Interviewer: The target is a ubiquinol-cytochrome c chaperone domain-containing protein from Bacteria. Target sequence: MLSKLFTRHRRERQAAELYVKLVEQARSPAFYTACGVPDTLDGRFEAVALHAFLVLHRLKREAPPAPDFAQALFDHMVSDMDLSLREIGVTDFSIGKKVKAMGRGFYGRVVAYDHGLAADDPAELEAALRRNLYGTVEPGAGQVRAVAAYLRREVAGLAAQPVSAFLAGEVRFGPAPDMVEAA
The binder is a minibinder of 66 residues. Starting sequence: MLTEEQFEKAADKFIEFLIENGGNMIELIWELQDNEDIPSRMSDEMLDKLFEEADEVREELLKAAQ

Backbone model:
Amino acid sequence: MLSKLFTRHRRERQAAELYVKLVEQARSPAFYTACGVPDTLDGRFEAVALHAFLVLHRLKREAPPAPDFAQALFDHMVSDMDLSLREIGVTDFSIGKKVKAMGRGFYGRVVAYDHGLAADDPAELEAALRRNLYGTVEPGAGQVRAVAAYLRREVAGLAAQPVSAFLAGEVRFGPAPDMVEAA
Amino acid sequence: MLTEEQFEKAADKFIEFLIENGGNMIELIWELQDNEDIPSRMSDEMLDKLFEEADEVREELLKAAQ
């Protein structure tokens, strides 16, 4: 009985530790300078969501407890969204609805990015990035291609890391793209 | 695109899957992705409706487990 409580608490702590590393990678200045991701609250959330997607993509089809860890990671991200909204003064009355809407939006992003990665046409992933990461900002084609290449590189890099590392709260990313081709 | 009837039938199956898996939303997303035809044939509105219902079902499952 008590061992199940300790296992759940350990999983939640390790998901939070991995989440910190996602946020640190997503805060790499290159995303907001060379890549042209909007340096706004929305753009910063979308960059975090992009990295959460990479980890969820890596954990797909892995044996238990990977699905429970993936859920714990998502729950922590939602909790962080709630905390962030409270810190900028969003009223307690409206936060629940906003957090739920953001969580549902994340599900759609995961579906879109997964489809884009699987598609033969590279335009599919680029369209998903334009819509979700960039939103209403119009990036250069070279910027979108650089982020798409970054995603494909990180999919491969995460595939080379053992699942046991992620479950222990560890993850390694390569450098954010800090040089973007002009065309 | 799915018709409304096709969407409702598919959505019912995904909600049944969610319940069988204890309300794990990430497993639901992975199951949706494994049905290769379905995600590309759902509109943004259909996906949002499915996930809204799924969130509600998960909340009820978590309450019942208290």
How does it sit?

Designer: Mostly through its second and fourth helices. On helix 2, the binder's I26 fills a pocket formed by the target's L56, A70, Q71 and F74, while W30 covers L59, K60, P67 and A70. I29 meets Y107 and V110, and D34 pairs with the basic K60 and R61. On helix 4, D48 and E59 form salt bridges with R104 and K100, and R58 reaches the acidic D75. Just before helix 2, N24 hydrogen-bonds to the backbone of P67. Both the structures and the verdicts on binding come from a structure prediction model's view of each interface; nothing here is measured.

Interviewer: The first trial is R to K at position 58. What is the arginine doing?

Designer: R58 lies against the target's Q71 and forms a salt bridge with D75. The mutation is predicted to be severely damaging, so the parent sequence stays. With K58, the model no longer places the binder reliably, so there are no new contacts to read. Lysine keeps the positive charge, so charge alone is probably not enough here; arginine's larger, flatter head group may matter.

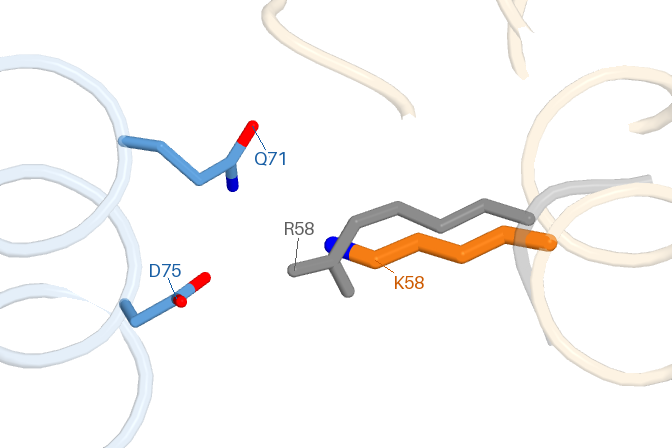
R to K at position 58, laid onto the earlier design's pose, with the old side chain gray, the new one orange, and the target's Q71 and D75 blue. Only one of the repeated predictions is pictured each time, with dashes for its possible hydrogen bonds; the text counts only contacts that most of the models share.

Interviewer: Next, W to F at position 30 together with R to L at position 58. What is at stake?

Designer: W30 spreads over the target's L59, K60, P67 and A70, and R58 has the contacts just described. The pair underperforms by a wide margin in silico, and the parent sequence is kept. Again the model finds no dependable placement. Leucine cannot pair with D75, which may contribute, but this trial cannot divide the blame.

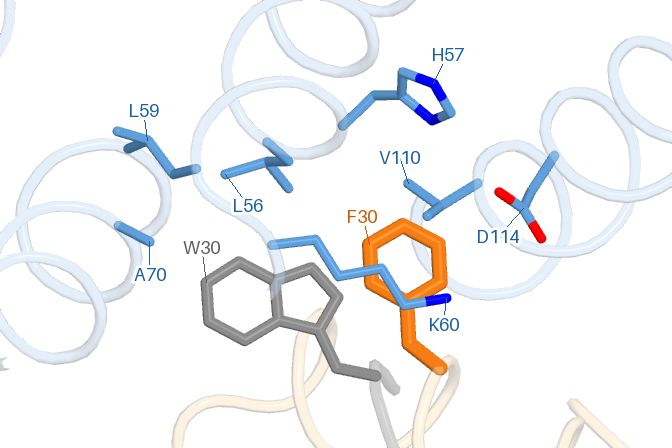
W to F at position 30, laid onto the earlier design's pose, near the target's L59, K60 and A70.

Interviewer: What about E to W at position 52, on helix 4?

Designer: E52 only grazes the target's R104. Predicted binding is essentially unchanged, and the mutation is not carried forward. W52 does lie against R104, but the added aromatic surface seems to gain nothing overall.

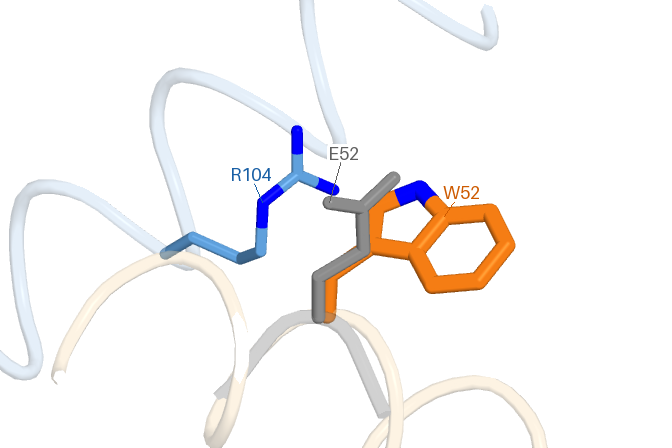
E to W at position 52, beside the target's R104.

Interviewer: Then P to H at position 39 with R to F at position 58?

Designer: P39, on helix 3, hardly meets the target's V111; R58 still holds Q71 and D75. The modelled interface deteriorates sharply, and the parent sequence stands. H39 gains a hydrogen bond to Y107, but F58 is left with only slight contact with D75, and E59 loses its salt bridge with K100. An uncharged phenylalanine cannot replace arginine's pairing with D75, a plausible part of the loss.

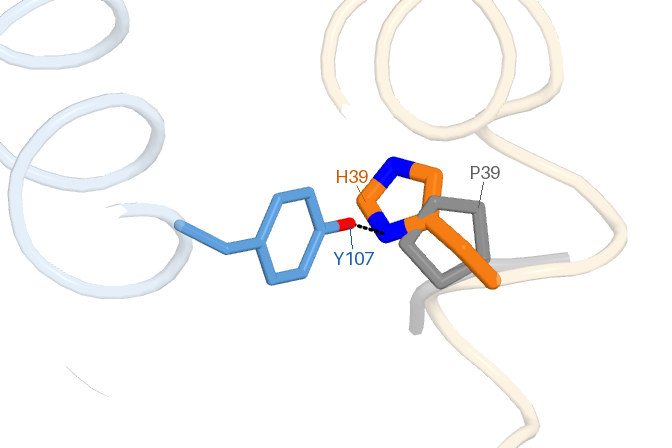
P to H at position 39, with the old binder laid onto the new pose, near the target's Y107.

Interviewer: Now P to S at position 39 and D to E at position 55. What did the old residues do?

Designer: P39 contributes little, while D55 hydrogen-bonds to the target's Y107. Together the mutations outperform the parent sequence in silico, so S39 and E55 are both carried forward. E55 now forms a salt bridge with R104, S39 has no lasting contact, and E36 picks up a hydrogen bond to H115. The longer acid's reach to R104 may help, but the two changes were not separated.

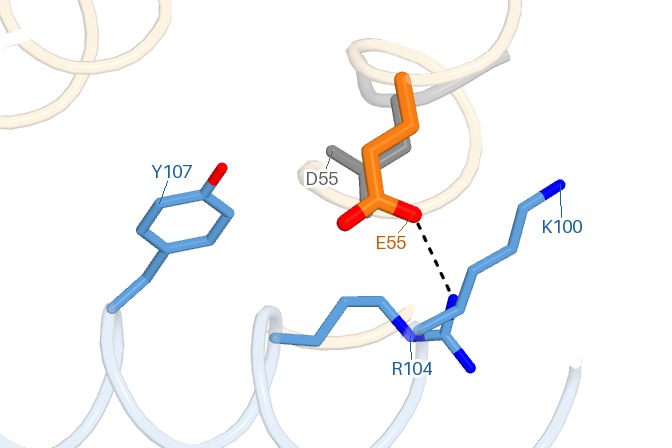
D to E at position 55, near the target's K100, R104 and Y107.

Interviewer: On that new parent, M to Y at position 25 and W to F at position 30?

Designer: M25 hydrogen-bonds through its backbone to the target's Q71 and its side chain touches Y107. W30 covers L59, K60, P67 and A70, and hydrogen-bonds to the backbone of L56. The pair is predicted to be tolerated, with no real change, and the parent sequence remains. Y25 keeps the backbone bond, and F30 still covers L56 and K60. An aromatic ring at position 30 may be enough, even a smaller one.

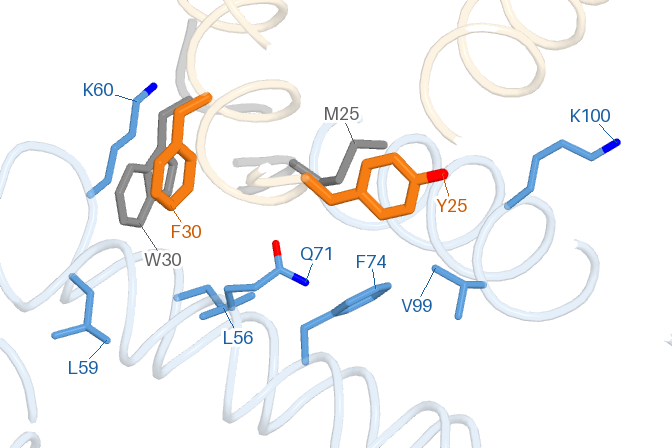
M to Y at position 25 and W to F at position 30, near the target's L56, K60 and Q71.

Interviewer: E to T at position 36, on helix 3?

Designer: E36 rests against the target's H115 and hydrogen-bonds to it. Losing that is predicted to be neutral, and the mutation is not adopted. T36 makes no lasting contact, being shorter, so the H115 contact looks dispensable in this parent.

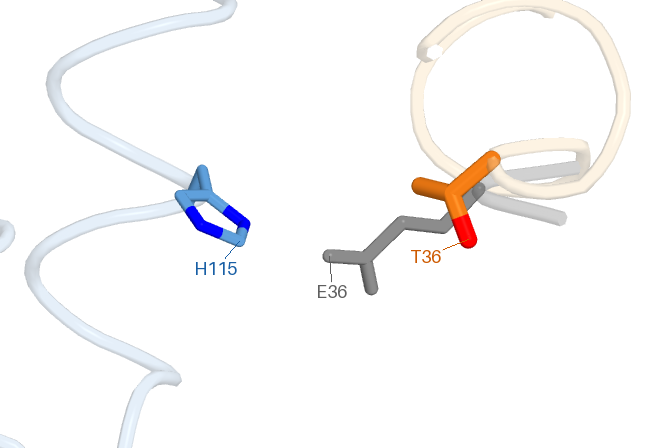
E to T at position 36, near the target's H115.

Interviewer: E to L at position 27, then. What does the glutamate touch?

Designer: It lies against the target's P67, a nonpolar neighbor that offers its charge no partner. The mutation is predicted to be advantageous, and L27 joins the parent sequence. L27 stays on P67, where a greasy side chain probably suits the surface better than a charged one.

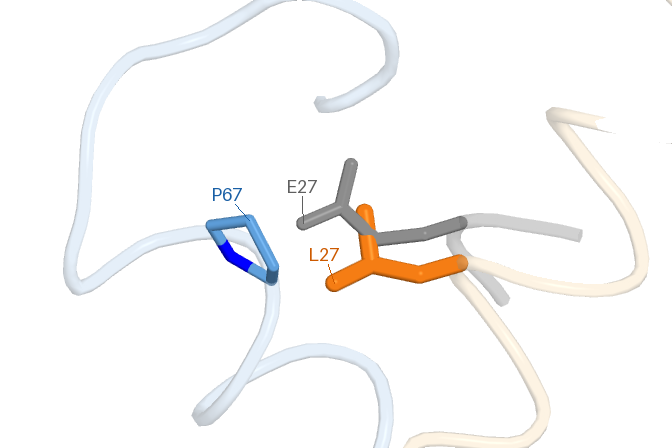
E to L at position 27, against the target's P67.

Interviewer: With L27 in place, N to D at position 24 and D to S at position 48?

Designer: N24's side chain hydrogen-bonds to the backbone of the target's P67, and D48 forms a salt bridge with R104. The double change is expected to reduce affinity severely, so the parent sequence is retained. D24 ends up near the target's D68, S48 hardly reaches R104, and the whole binder shifts. Repulsion between like charges and a lost salt bridge are both plausible causes, but they cannot be told apart.

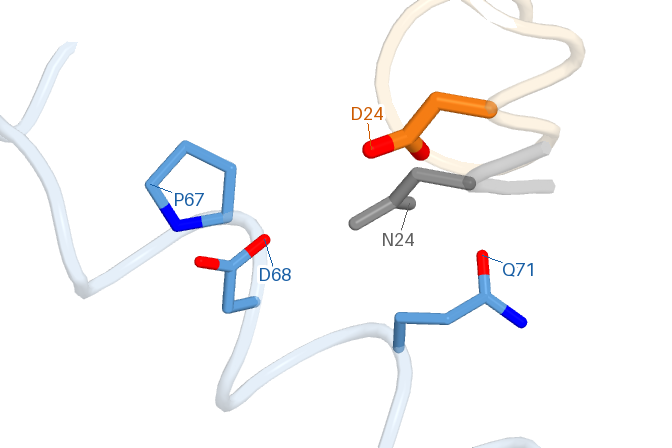
N to D at position 24, near the target's P67, D68 and Q71.

Interviewer: D to G at position 44 with E to Q at position 55?

Designer: In this parent, D44 forms a salt bridge with the target's R104, while E55 only skims K100 and G103. The modelled interface deteriorates, and neither mutation is kept. G44 touches nothing, yet Q55 hydrogen-bonds to R104 and to the backbone of K100. Those new bonds do not rescue the pair; giving up acidic charge near a basic patch may be the cost.

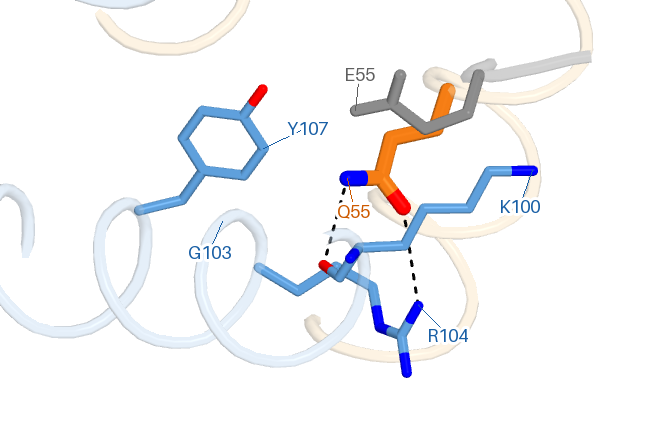
E to Q at position 55, near the target's K100, G103, R104 and Y107.

Interviewer: Q to F at position 33, in the middle of the interface?

Designer: Q33 hydrogen-bonds to the target's K60 and lies against V110. The mutation is predicted to be highly damaging, and the parent sequence holds. F33 covers K60, V110, V111 and D114, so it has plenty of contact. What it lacks is a polar group for K60, a likely reason that extra surface does not pay.

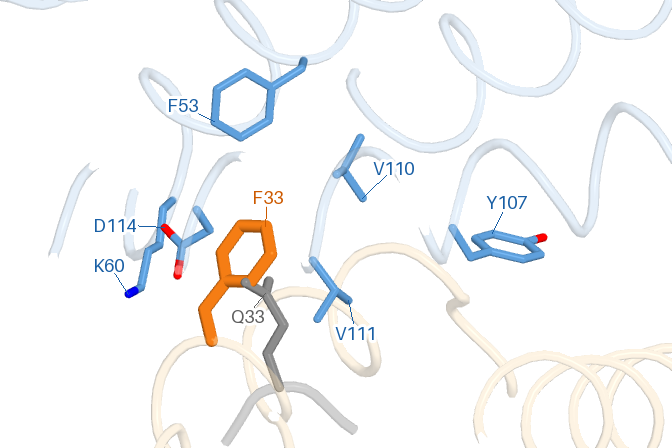
Q to F at position 33, near the target's K60, V110, V111 and D114.

Interviewer: N to Y at position 24 and L to S at position 47?

Designer: N24 holds the backbone of the target's P67; L47 packs against R104 and Y107. This pair falls far behind the parent sequence in silico and is dropped. Y24 hydrogen-bonds to D68 and covers Q71, S47 touches nothing, and the binder shifts. Small, polar serine cannot fill leucine's place, which may matter, though the tyrosine could be equally responsible.

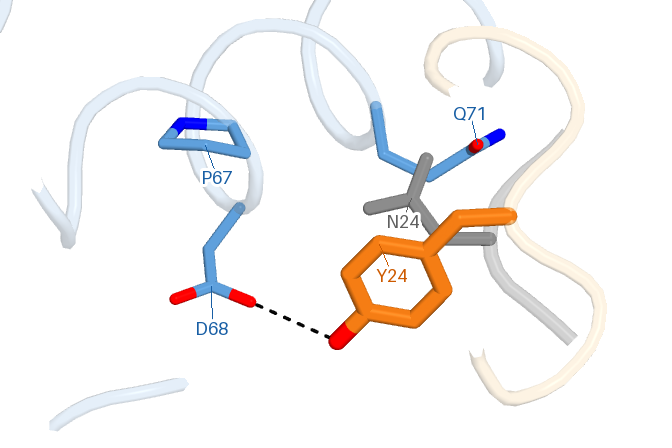
N to Y at position 24, near the target's P67, D68 and Q71.

Interviewer: I to V at position 26 looks gentle. What does it alter?

Designer: I26 fills the pocket of L56, A70, Q71 and F74 on the target. Predicted binding is greatly reduced, so isoleucine stays. V26 still meets L56 and A70 but loses Q71 and F74. Being smaller, valine probably fills the pocket less well, though so large a drop is more than these contacts explain.

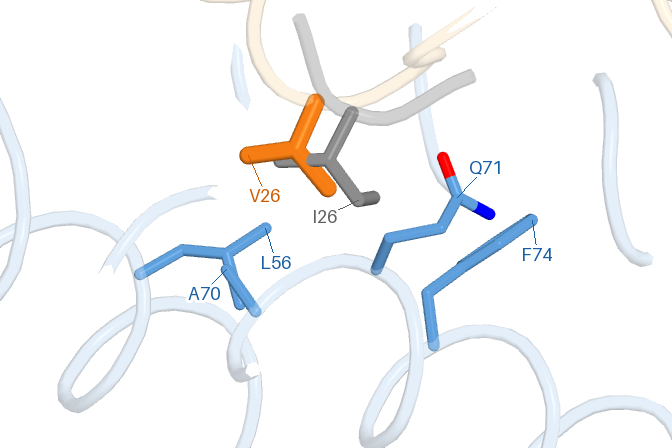
I to V at position 26, near the target's L56, A70, Q71 and F74.

Interviewer: L to F at position 32?

Designer: L32 packs on the target's Y107. The mutation underperforms in silico, and the parent sequence is unchanged. F32 turns up against V111 instead, and the hydrogen bonds from E36 to H115 and from S39 to Y107 disappear. The bulkier ring may not fit beside Y107.

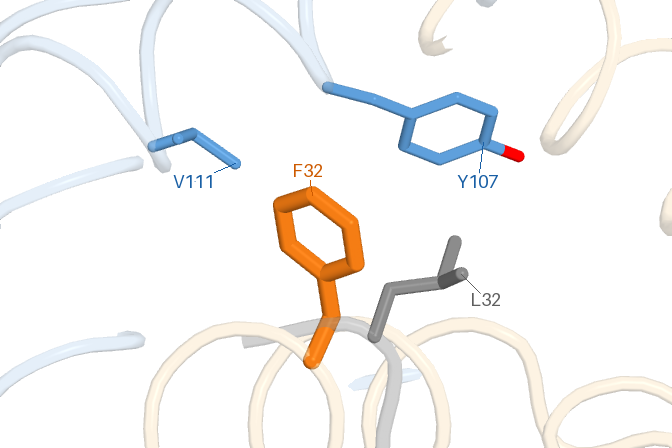
L to F at position 32, near the target's Y107 and V111.

Interviewer: E to A at position 36 with F to M at position 51?

Designer: E36 holds the target's H115, and F51 packs on G103, R104 and Y107. The pair is expected to reduce affinity, and the parent sequence carries on. A36 has no lasting contact; M51 keeps R104 and Y107 but not G103. Alanine cannot hydrogen-bond through its side chain, a possible factor, but the shares remain unknown.

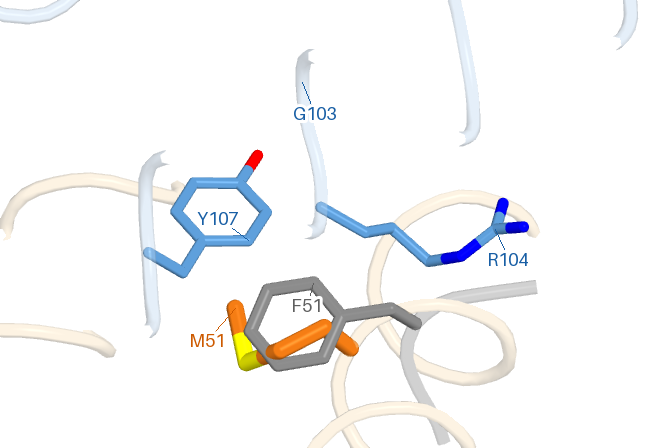
F to M at position 51, near the target's G103, R104 and Y107.

Interviewer: W to F at position 30, this time by itself?

Designer: In the current parent, W30 covers the target's L56, L59, K60, P67 and A70. Predicted binding is unchanged, and tryptophan is kept. F30 holds on to only L56 and K60, so the model seems content with a smaller aromatic here.

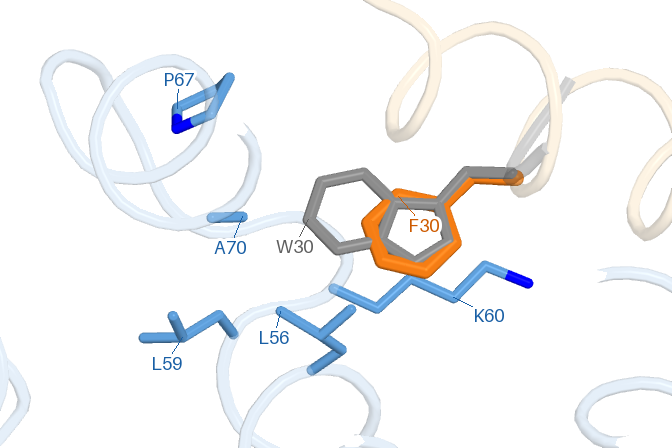
W to F at position 30, near the target's L56, L59, K60, P67 and A70.

Interviewer: And E to T at position 36 again, now with L27 present?

Designer: E36 has the same hydrogen bond to the target's H115. Here the mutation is predicted to be damaging, and the parent sequence keeps its glutamate. T36 again makes no lasting contact, and S39 loses its bond to Y107. Losing the H115 bond may matter more in this parent, but the contacts do not settle why the verdict differs from before.

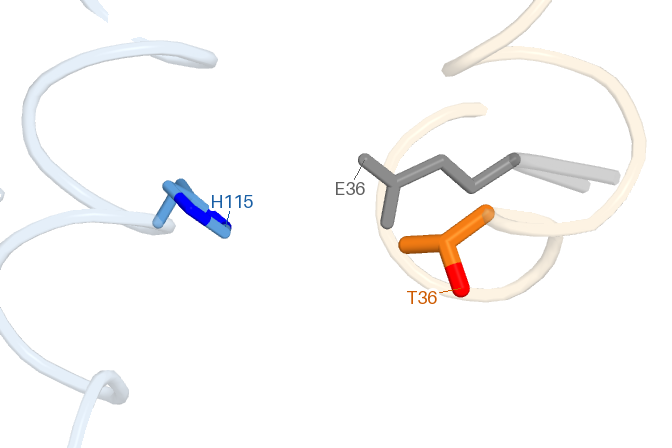
E to T at position 36, near the target's H115.

Interviewer: I to V at position 26 with L to M at position 32?

Designer: I26 fills its usual pocket, and L32 packs on the target's Y107. The combination is predicted to be tolerated, about level with the parent sequence, which stays. V26 now keeps F74 along with L56 and A70, and M32 stays on Y107. Methionine, flexible and nonpolar, may accommodate the smaller valine, but the contacts do not prove it.

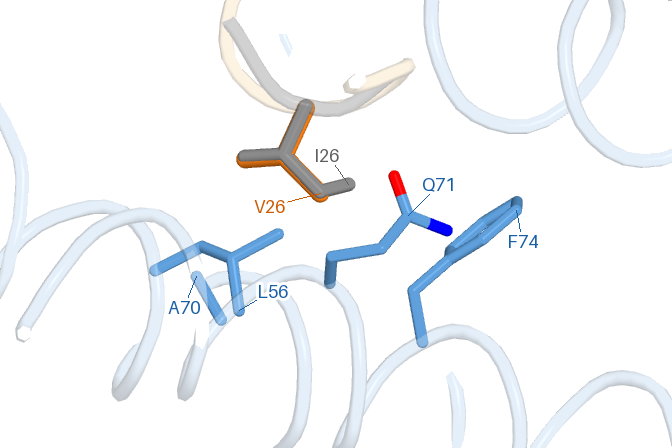
I to V at position 26, near the target's L56, A70, Q71 and F74.

Interviewer: Which sequence comes out on top?

Designer: The parent carrying L27, S39 and E55, which is predicted to bind far better than the starting design. Final sequence: MLTEEQFEKAADKFIEFLIENGGNMILLIWELQDNEDISSRMSDEMLDKLFEEAEEVREELLKAAQ

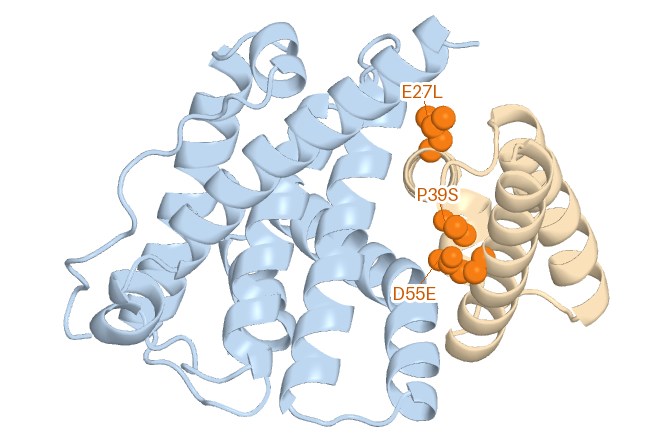
The whole final complex, with the target pale blue, the binder pale orange, and the side chains that differ from the start as orange spheres.

Interviewer: So what does this target want from a binder?

Designer: The predictions favor a nonpolar helix 2 with a few exact polar contacts. Position 26 wants a side chain that fills the pocket of L56, A70, Q71 and F74: isoleucine is safest, since valine fails alone and holds level only alongside M32. Position 27 favors leucine on P67. Position 30 accepts tryptophan or phenylalanine. Position 32 suits leucine on Y107, with phenylalanine disfavored. Position 33 should stay polar for K60.

On helix 4, arginine at position 58 is the clearest demand: lysine fails alone, and leucine and phenylalanine fail in pairs. Acids at 44 and 48 suit the basic R104, and L47 and F51 suit its neighborhood with Y107, though these four were tested only in combinations. Glutamate at 55 arrived with S39, so its own share is unknown.

Asparagine at 24 looks worth keeping, again on paired evidence, and glutamate at 36 helps in the final context but not in the earlier one. Avoid placing an acid near D68, and don't assume that more contact means better predicted binding: W52 gains nothing, and F33 loses a great deal.